# A helical minibinder against a bacterial DUF3127 protein

A tryptophan on a β-strand, close to a proline-containing loop, was the landmark of the site chosen on a bacterial DUF3127 domain-containing protein. All structures and outcomes described here came from computation rather than from experiment.

Target sequence: MKILGRIAEIKGSQQVSDTFRKRSFVVEYAENPQFPEYISFELIQDRCELLDSFQPGQEVEVSFNLKGRKWVNPEGETKYFNSLQAWRIEVPNNNGEQMPAIESSTSANNSMNDEDDLPF

Starting minibinder, 65 residues: NEEEEEEDEDEMYMFALQVYEFLAEEIGGLSRSDFRYLIRLVENPDTDPEEALSKFYAIIKKRKQ

Modelled complex:
């Protein structure tokens, strides 16, 4: 399954055990701009790193699996849990528009990139 | 199969986390020691994960009554 949206929030990675880590993030999905939906996704294990190239405010396409679990507690009550587990995050196809990485590089430096118009 | 077993283990942790979060909200917050206890229970190879979650549930619910 896949949606197009804008990253609203990125949470920190959580080391759950010695062998399992996860990371949550939220996407604003607004097919109708008047009624945005805020959808929480989970990244598991090495997929936590997929967000390292992204930041809040960025438009993305998220590919995910819909996961659901049924649990009967000791009192005989049935509970249902759902999660959206992302497995790919991509920049949408935007006519070659790229985030200008720019900054300035300066002679004084911050180890940067050059750009065409440095104030120094 | 190795990949398949790894995914089953991941799903076990996600399930345990979902149960933990449900109980933390219902009971008003659990300690870090409670979280570590749950993880130890589900990691025990002699115990079925669903049984481990039921044990955790029963202990936490009794403690709050």
């Amino acid at each position: 399954m896949k949606i197009l949206g804008r990253i609203a929030e990125i949470k920190g990675s959580q080391q759950v055990s010695d062998t399992f880590r996860k990371r949550s993030f939220v996407v604003e999905y607004a097919e109708n701009p008047q009624f945005p939906e805020y959808i929480s996704f989970e990244l598991i294990q090495d997929r936590c790193e997929l967000l390292d190239s992204f930041q809040p405010g960025q438009e993305v396409e998220v590919s995910f699996n819909l996961k659901g679990r049924k649990w009967v507690n000791p009192e005989g009550e049935t509970k249902y849990f759902n999660s959206l587990q992302a497995w790919r995050i991509e920049v949408p196809n935007n006519n070659g528009e790229q985030m200008p990485a720019i900054e300035s590089s300066t002679s004084a430096n911050n180890s940067m990139n050059d750009e065409d118009d440095l104030p120094f | 199969n190795e990949e398949e077993e790894e995914e089953d283990e991941d799903e076990m942790y996600m399930f345990a986390l979902q149960v933990y979060e449900f109980l933390a909200e219902e009971i008003g917050g659990l300690s870090r020691s409670d979280f570590r206890y749950l993880i130890r229970l589900v990691e025990n190879p002699d115990t079925d994960p669903e049984e481990a979650l039921s044990k955790f549930y029963a202990i936490i619910k009794k403690r709050k009554q």

Binder helix 1 lay across the target's strands, from target F20 and I44 to target F81 and that tryptophan, W71. Helix 2 touched target V16, and helix 3 met target W71 and the adjoining loop. Swaps always refer to the binder, and each mutant was built on, and compared with, the best design so far.

## The tryptophan loop and helix 1

The first mutant was S54->F + Y57->V. Binder S54 had grazed target W71 and P74, while Y57 had rested against target W71, N73, P74 and E75, hydrogen-bonding to the last. The pair came out level in the prediction and was not kept. F54 met target N73 and P74, perhaps offsetting the shorter reach of V57, which retained only target W71 and P74.

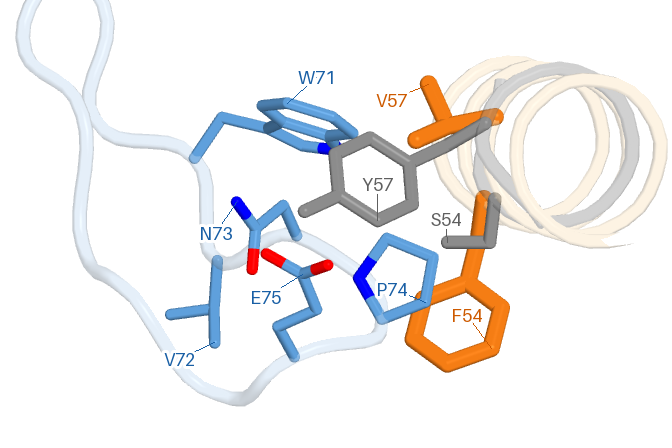
Y57->V and S54->F beside target W71, N73, P74 and E75, with old side chains gray, new ones orange and target residues blue. Dashes in these pictures mark polar contacts in a single prediction; the text counts only contacts that most of the models share.

M14->N + Y57->N replaced the same tyrosine along with a methionine nestled among target F20, K22, E42 and I44. This mutant fell far behind in the prediction. It could not be placed reliably on the target, plausibly because two short polar side chains removed packing from both patches at once.

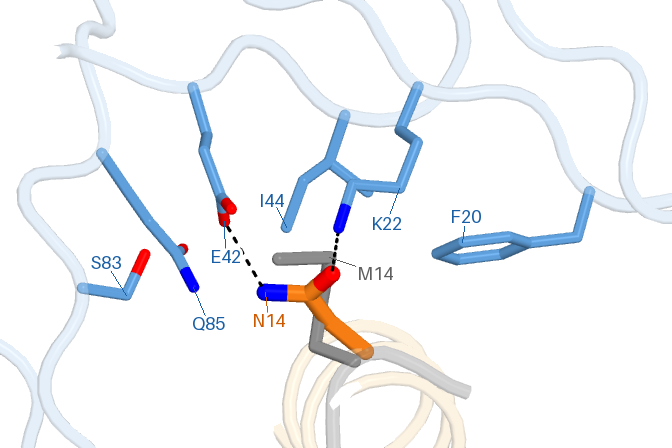
M14->N among target F20, K22, E42 and I44.

In V19->A + Y57->N, the tyrosine swap was paired with trimming a valine that had touched target W71 and F81. The prediction put it far behind, with no dependable binding mode. Stripping cover from the tryptophan on two helices was a likely cause, although neither swap was tested alone.

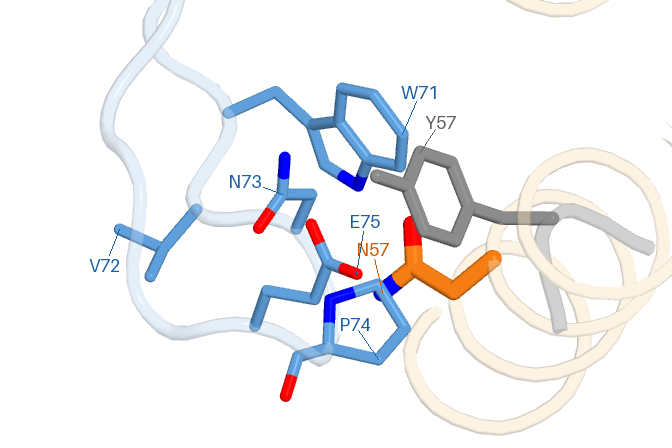
Y57->N, overlaid on the earlier design's pose, near target W71, N73, P74 and E75.

## The patch around target V16 and F20

Next came L17->A + F35->P + I39->V + E43->S. Binder L17 had contacted target V16 and K22, and F35 target V16; I39 had brushed target V16 and S17, and E43 only the serine. The mutant came out behind. V39 settled against target V16 and S17, but A17 and P35 lost target V16, and binder M14 slipped off target F20 and I44. Smaller side chains, or a proline distorting helix 2, may have loosened this edge.

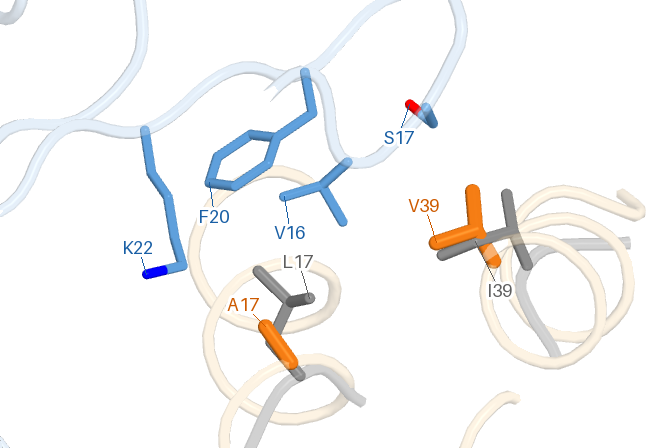
L17->A and I39->V near target V16, S17 and K22.

M14->A + E43->V shortened the methionine lying on target F20 and I44 and replaced the glutamate skimming target S17. It trailed the best design so far in the prediction. A14 scarcely reached the target, V43 made no lasting contact, and binder D10 and Y13 each lost some packing. The alanine probably left a hollow in the interface.

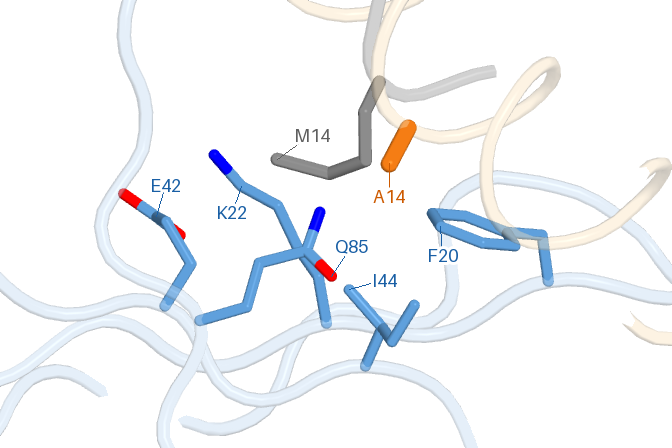
M14->A facing target F20, K22, E42, I44 and Q85.

## The two ends of the site

D10->L + M14->Q + S54->T + Y57->H altered both patches. Binder D10 and M14 had shared target F20 and I44, with D10 hydrogen-bonded to target Q45, while S54 and Y57 had faced target W71 and P74. The combination finished behind. Q14 and T54 formed hydrogen bonds to target Q85 and W71, respectively, but these apparently did not repay the loss of the methionine's packing and the bonds to target Q45 and E75.

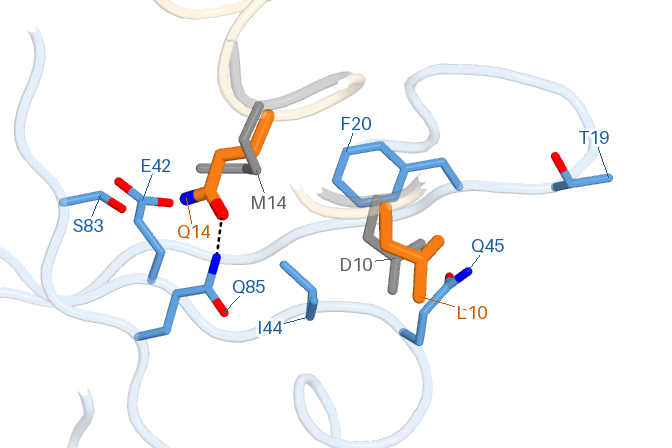
M14->Q and D10->L near target F20, I44, Q45 and Q85.

S54->N changed only the serine at the fringe of target W71 and P74. It came out ahead in the prediction and replaced the starting sequence as the best design so far. N54 hydrogen-bonded to target W71 and leaned on P74. The longer side chain probably brought its amide oxygen within reach of the indole NH.

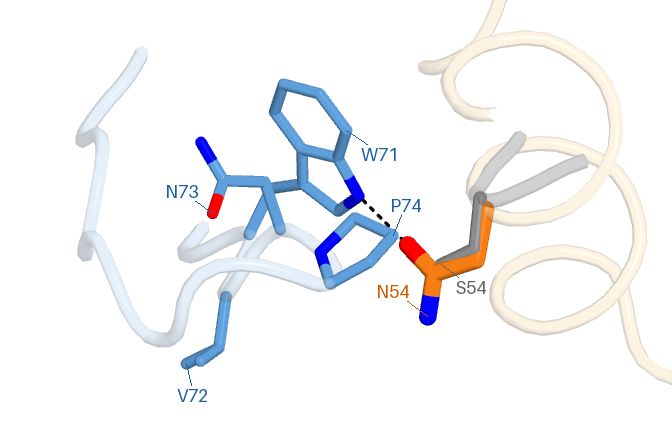
S54->N beside target W71 and P74.

M14->V + F15->T + Q18->Y + Y57->R revisited the methionine on target F20 and the tyrosine on the target loop. Binder F15 had lain against target R69, W71 and F81, and Q18 had touched target F81 and hydrogen-bonded to the backbone of target N82. This mutant landed far behind. No trustworthy complex emerged, suggesting that too much fitted surface had changed together.

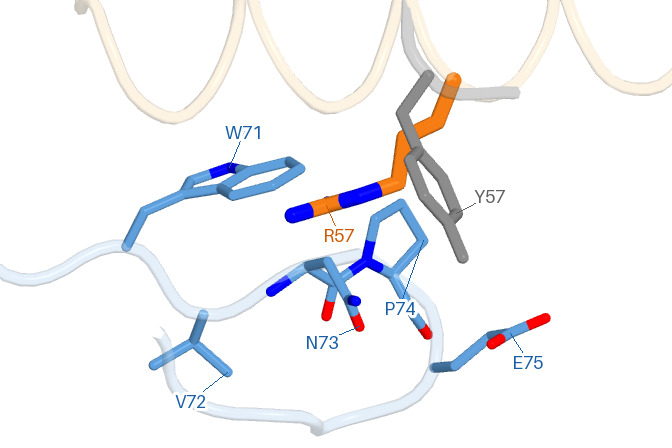
Y57->R, overlaid on the earlier design's pose, by target W71, N73, P74 and E75.

D10->N + L53->A neutralized the aspartate bonded to target Q45 and shortened a leucine that had only glanced off target W71. The prediction placed the mutant ahead, and both swaps were kept. N10 preserved the hydrogen bond, A53 sat against the tryptophan, and binder I39 gained contact with target V16. A neutral amide may have been easier to bury, or alanine may have let helix 3 approach more closely.

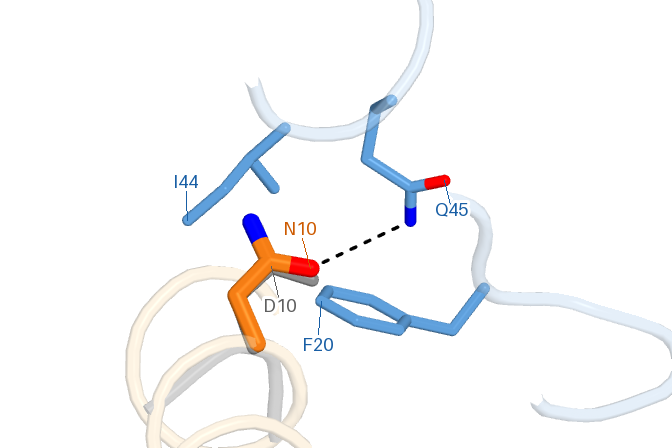
D10->N near target F20, I44 and Q45, with the old binder overlaid on the new pose.

## Along helix 1

Y20->F removed a hydroxyl from a binder residue with no persistent target contact. The result was a tie in the prediction, so the tyrosine stayed. The phenylalanine did not engage the target either, consistent with a position outside the interface.

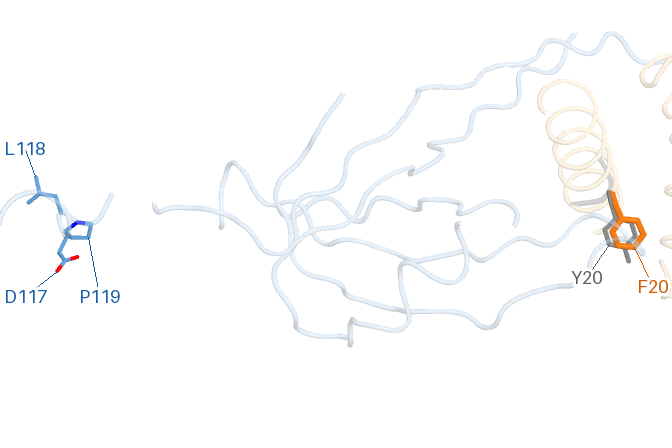
Y20->F with target D117, L118 and P119.

In E9->N + Y13->M, the glutamate had lightly touched target T19, and the tyrosine had covered target V16, S17 and F20 while hydrogen-bonding to the serine. The mutant came out behind. M13 retained only target F20, and N9 had no stable partner. Losing the ring and its hydroxyl seemed the likelier cause, though the swaps were not separated.

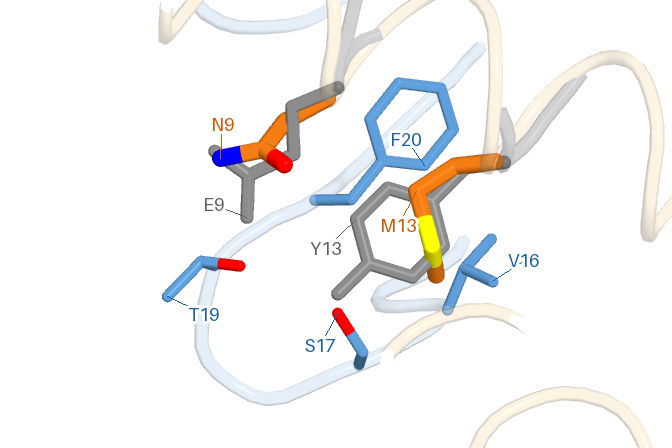
Y13->M and E9->N near target V16, S17, T19 and F20.

F22->H + E50->D exchanged a ring that had contacted target W71, K79 and F81 and a glutamate at the margin of target R69 and W71. This pair moved ahead in the prediction and was carried forward. H22 kept target K79 and F81, while D50 formed a salt bridge with target R69. The shorter acid may have positioned its charge better, and histidine may have suited the polar surroundings of the lysine.

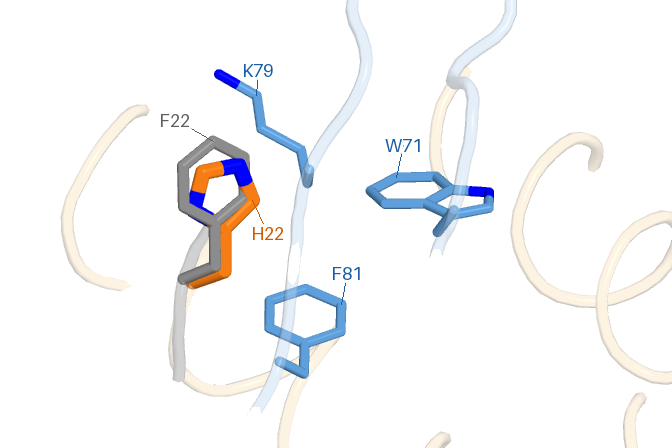
F22->H beside target W71, K79 and F81.

L17->I + Q18->G involved the leucine on target V16 and K22 and the glutamine on target F81 and N82. The mutant drew level with the best design so far and was set aside. I17 kept the leucine's partners, whereas G18 lost the hydrogen bond and most of the packing. The contacts did not explain why that loss was tolerated.

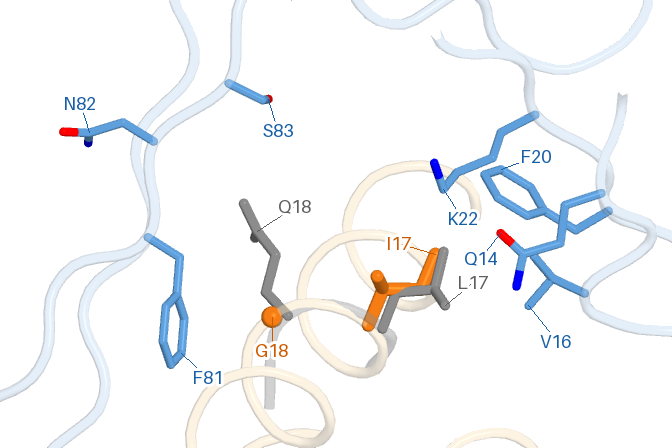
L17->I and Q18->G near target V16, K22, F81 and N82.

## Around target R69 and binder helix 3

F15->R replaced the ring lying against target R69, W71 and F81. It came out far behind in the prediction. R15 made a backbone hydrogen bond with target R69 but brought two positive charges together and lost both aromatic partners. The binder's hydrogen bonds to target N82 and Q85 also disappeared. Repulsion and lost aromatic packing probably both contributed.

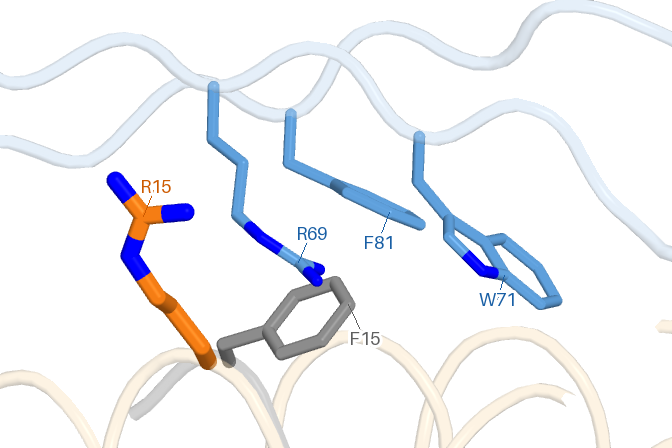
F15->R among target R69, W71 and F81.

P49->A changed a proline in marginal contact with target R69. The prediction put it neither ahead nor behind, and the proline remained. Alanine touched the arginine just as faintly, suggesting that this position added little.

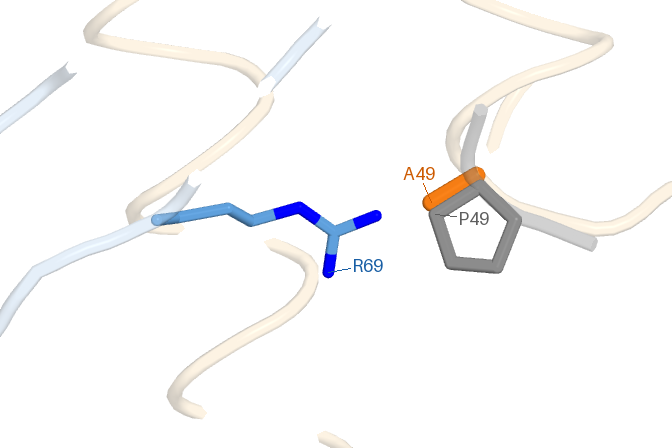
P49->A near target R69.

In L17->I + Y57->F + A58->L + K64->Q, the leucine had touched target V16 and K22, and the tyrosine had spanned target W71, N73, P74 and E75; binder A58 and K64 had lacked regular partners. The mutant came out ahead, and all four swaps were adopted. I17 and F57 preserved the packing, without the hydrogen bond to target E75, while L58 reached target P74 and Q64 stayed free. Added nonpolar cover on the proline was a plausible reason, but no swap was isolated.

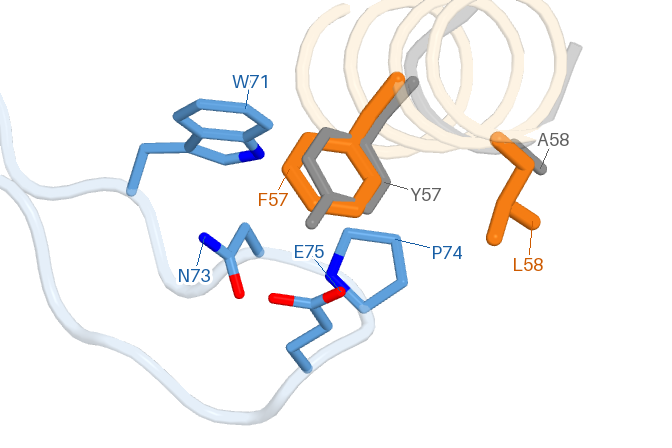
Y57->F and A58->L beside target W71, N73, P74 and E75.

P49->A was tried again on this background, where the proline still skimmed target R69. It came out level and was not retained. The alanine remained at the periphery, probably too distant to matter.

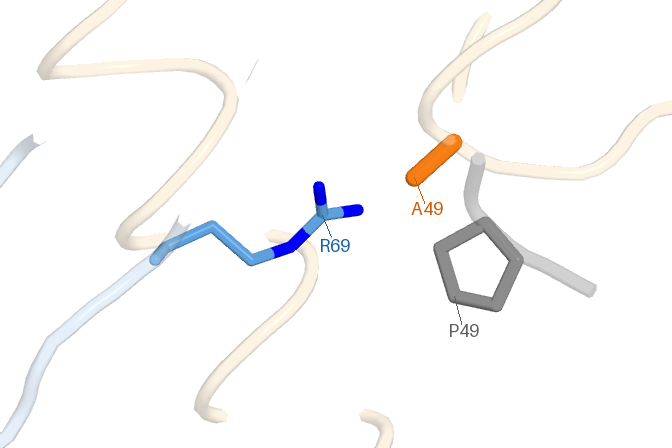
P49->A alongside target R69.

## The whole interface

The best design overall carried D10->N + L17->I + F22->H + E50->D + L53->A + S54->N + Y57->F + A58->L + K64->Q. It came out far ahead of the start in the prediction, with a confidently modelled interface.

Final sequence: NEEEEEEDENEMYMFAIQVYEHLAEEIGGLSRSDFRYLIRLVENPDTDPDEAANKFFLIIKKRQQ

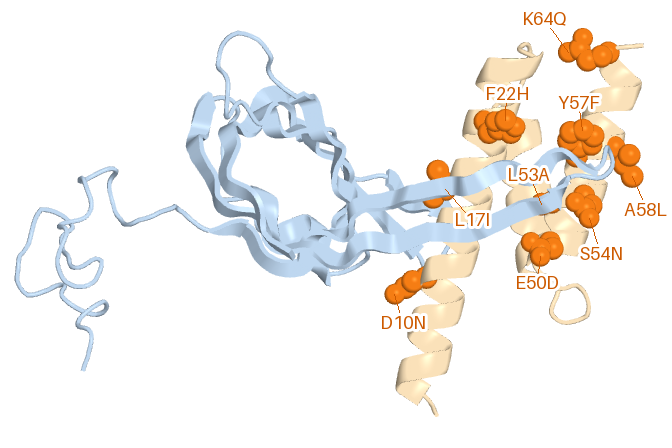
The final complex, with the target pale blue, the binder pale orange and side chains that differ from the start as orange spheres.

The predictions favored a binder that surrounded target W71, F81 and P74 with nonpolar side chains: aromatic rings at binder positions 15 and 57, supported by V19, A53 and L58. Asparagine at 54, hydrogen-bonded to the tryptophan, was the only gain traced to a single swap. On the patch formed by target V16, F20 and I44, they favored methionine at binder position 14, tyrosine at 13 and leucine or isoleucine at 17. At the rim, the preferred combinations paired binder N10 with target Q45, binder D50 with target R69, and binder H22 with target K79 and F81.

Binder positions 20 and 49 tolerated the swaps tried, and the hydrogen bonds from positions 18 and 57 appeared dispensable. The clearest thing to avoid was arginine at binder position 15, beside target R69. The predictions also disfavored every combination that put a smaller or polar residue at 14, or asparagine, histidine or arginine at 57.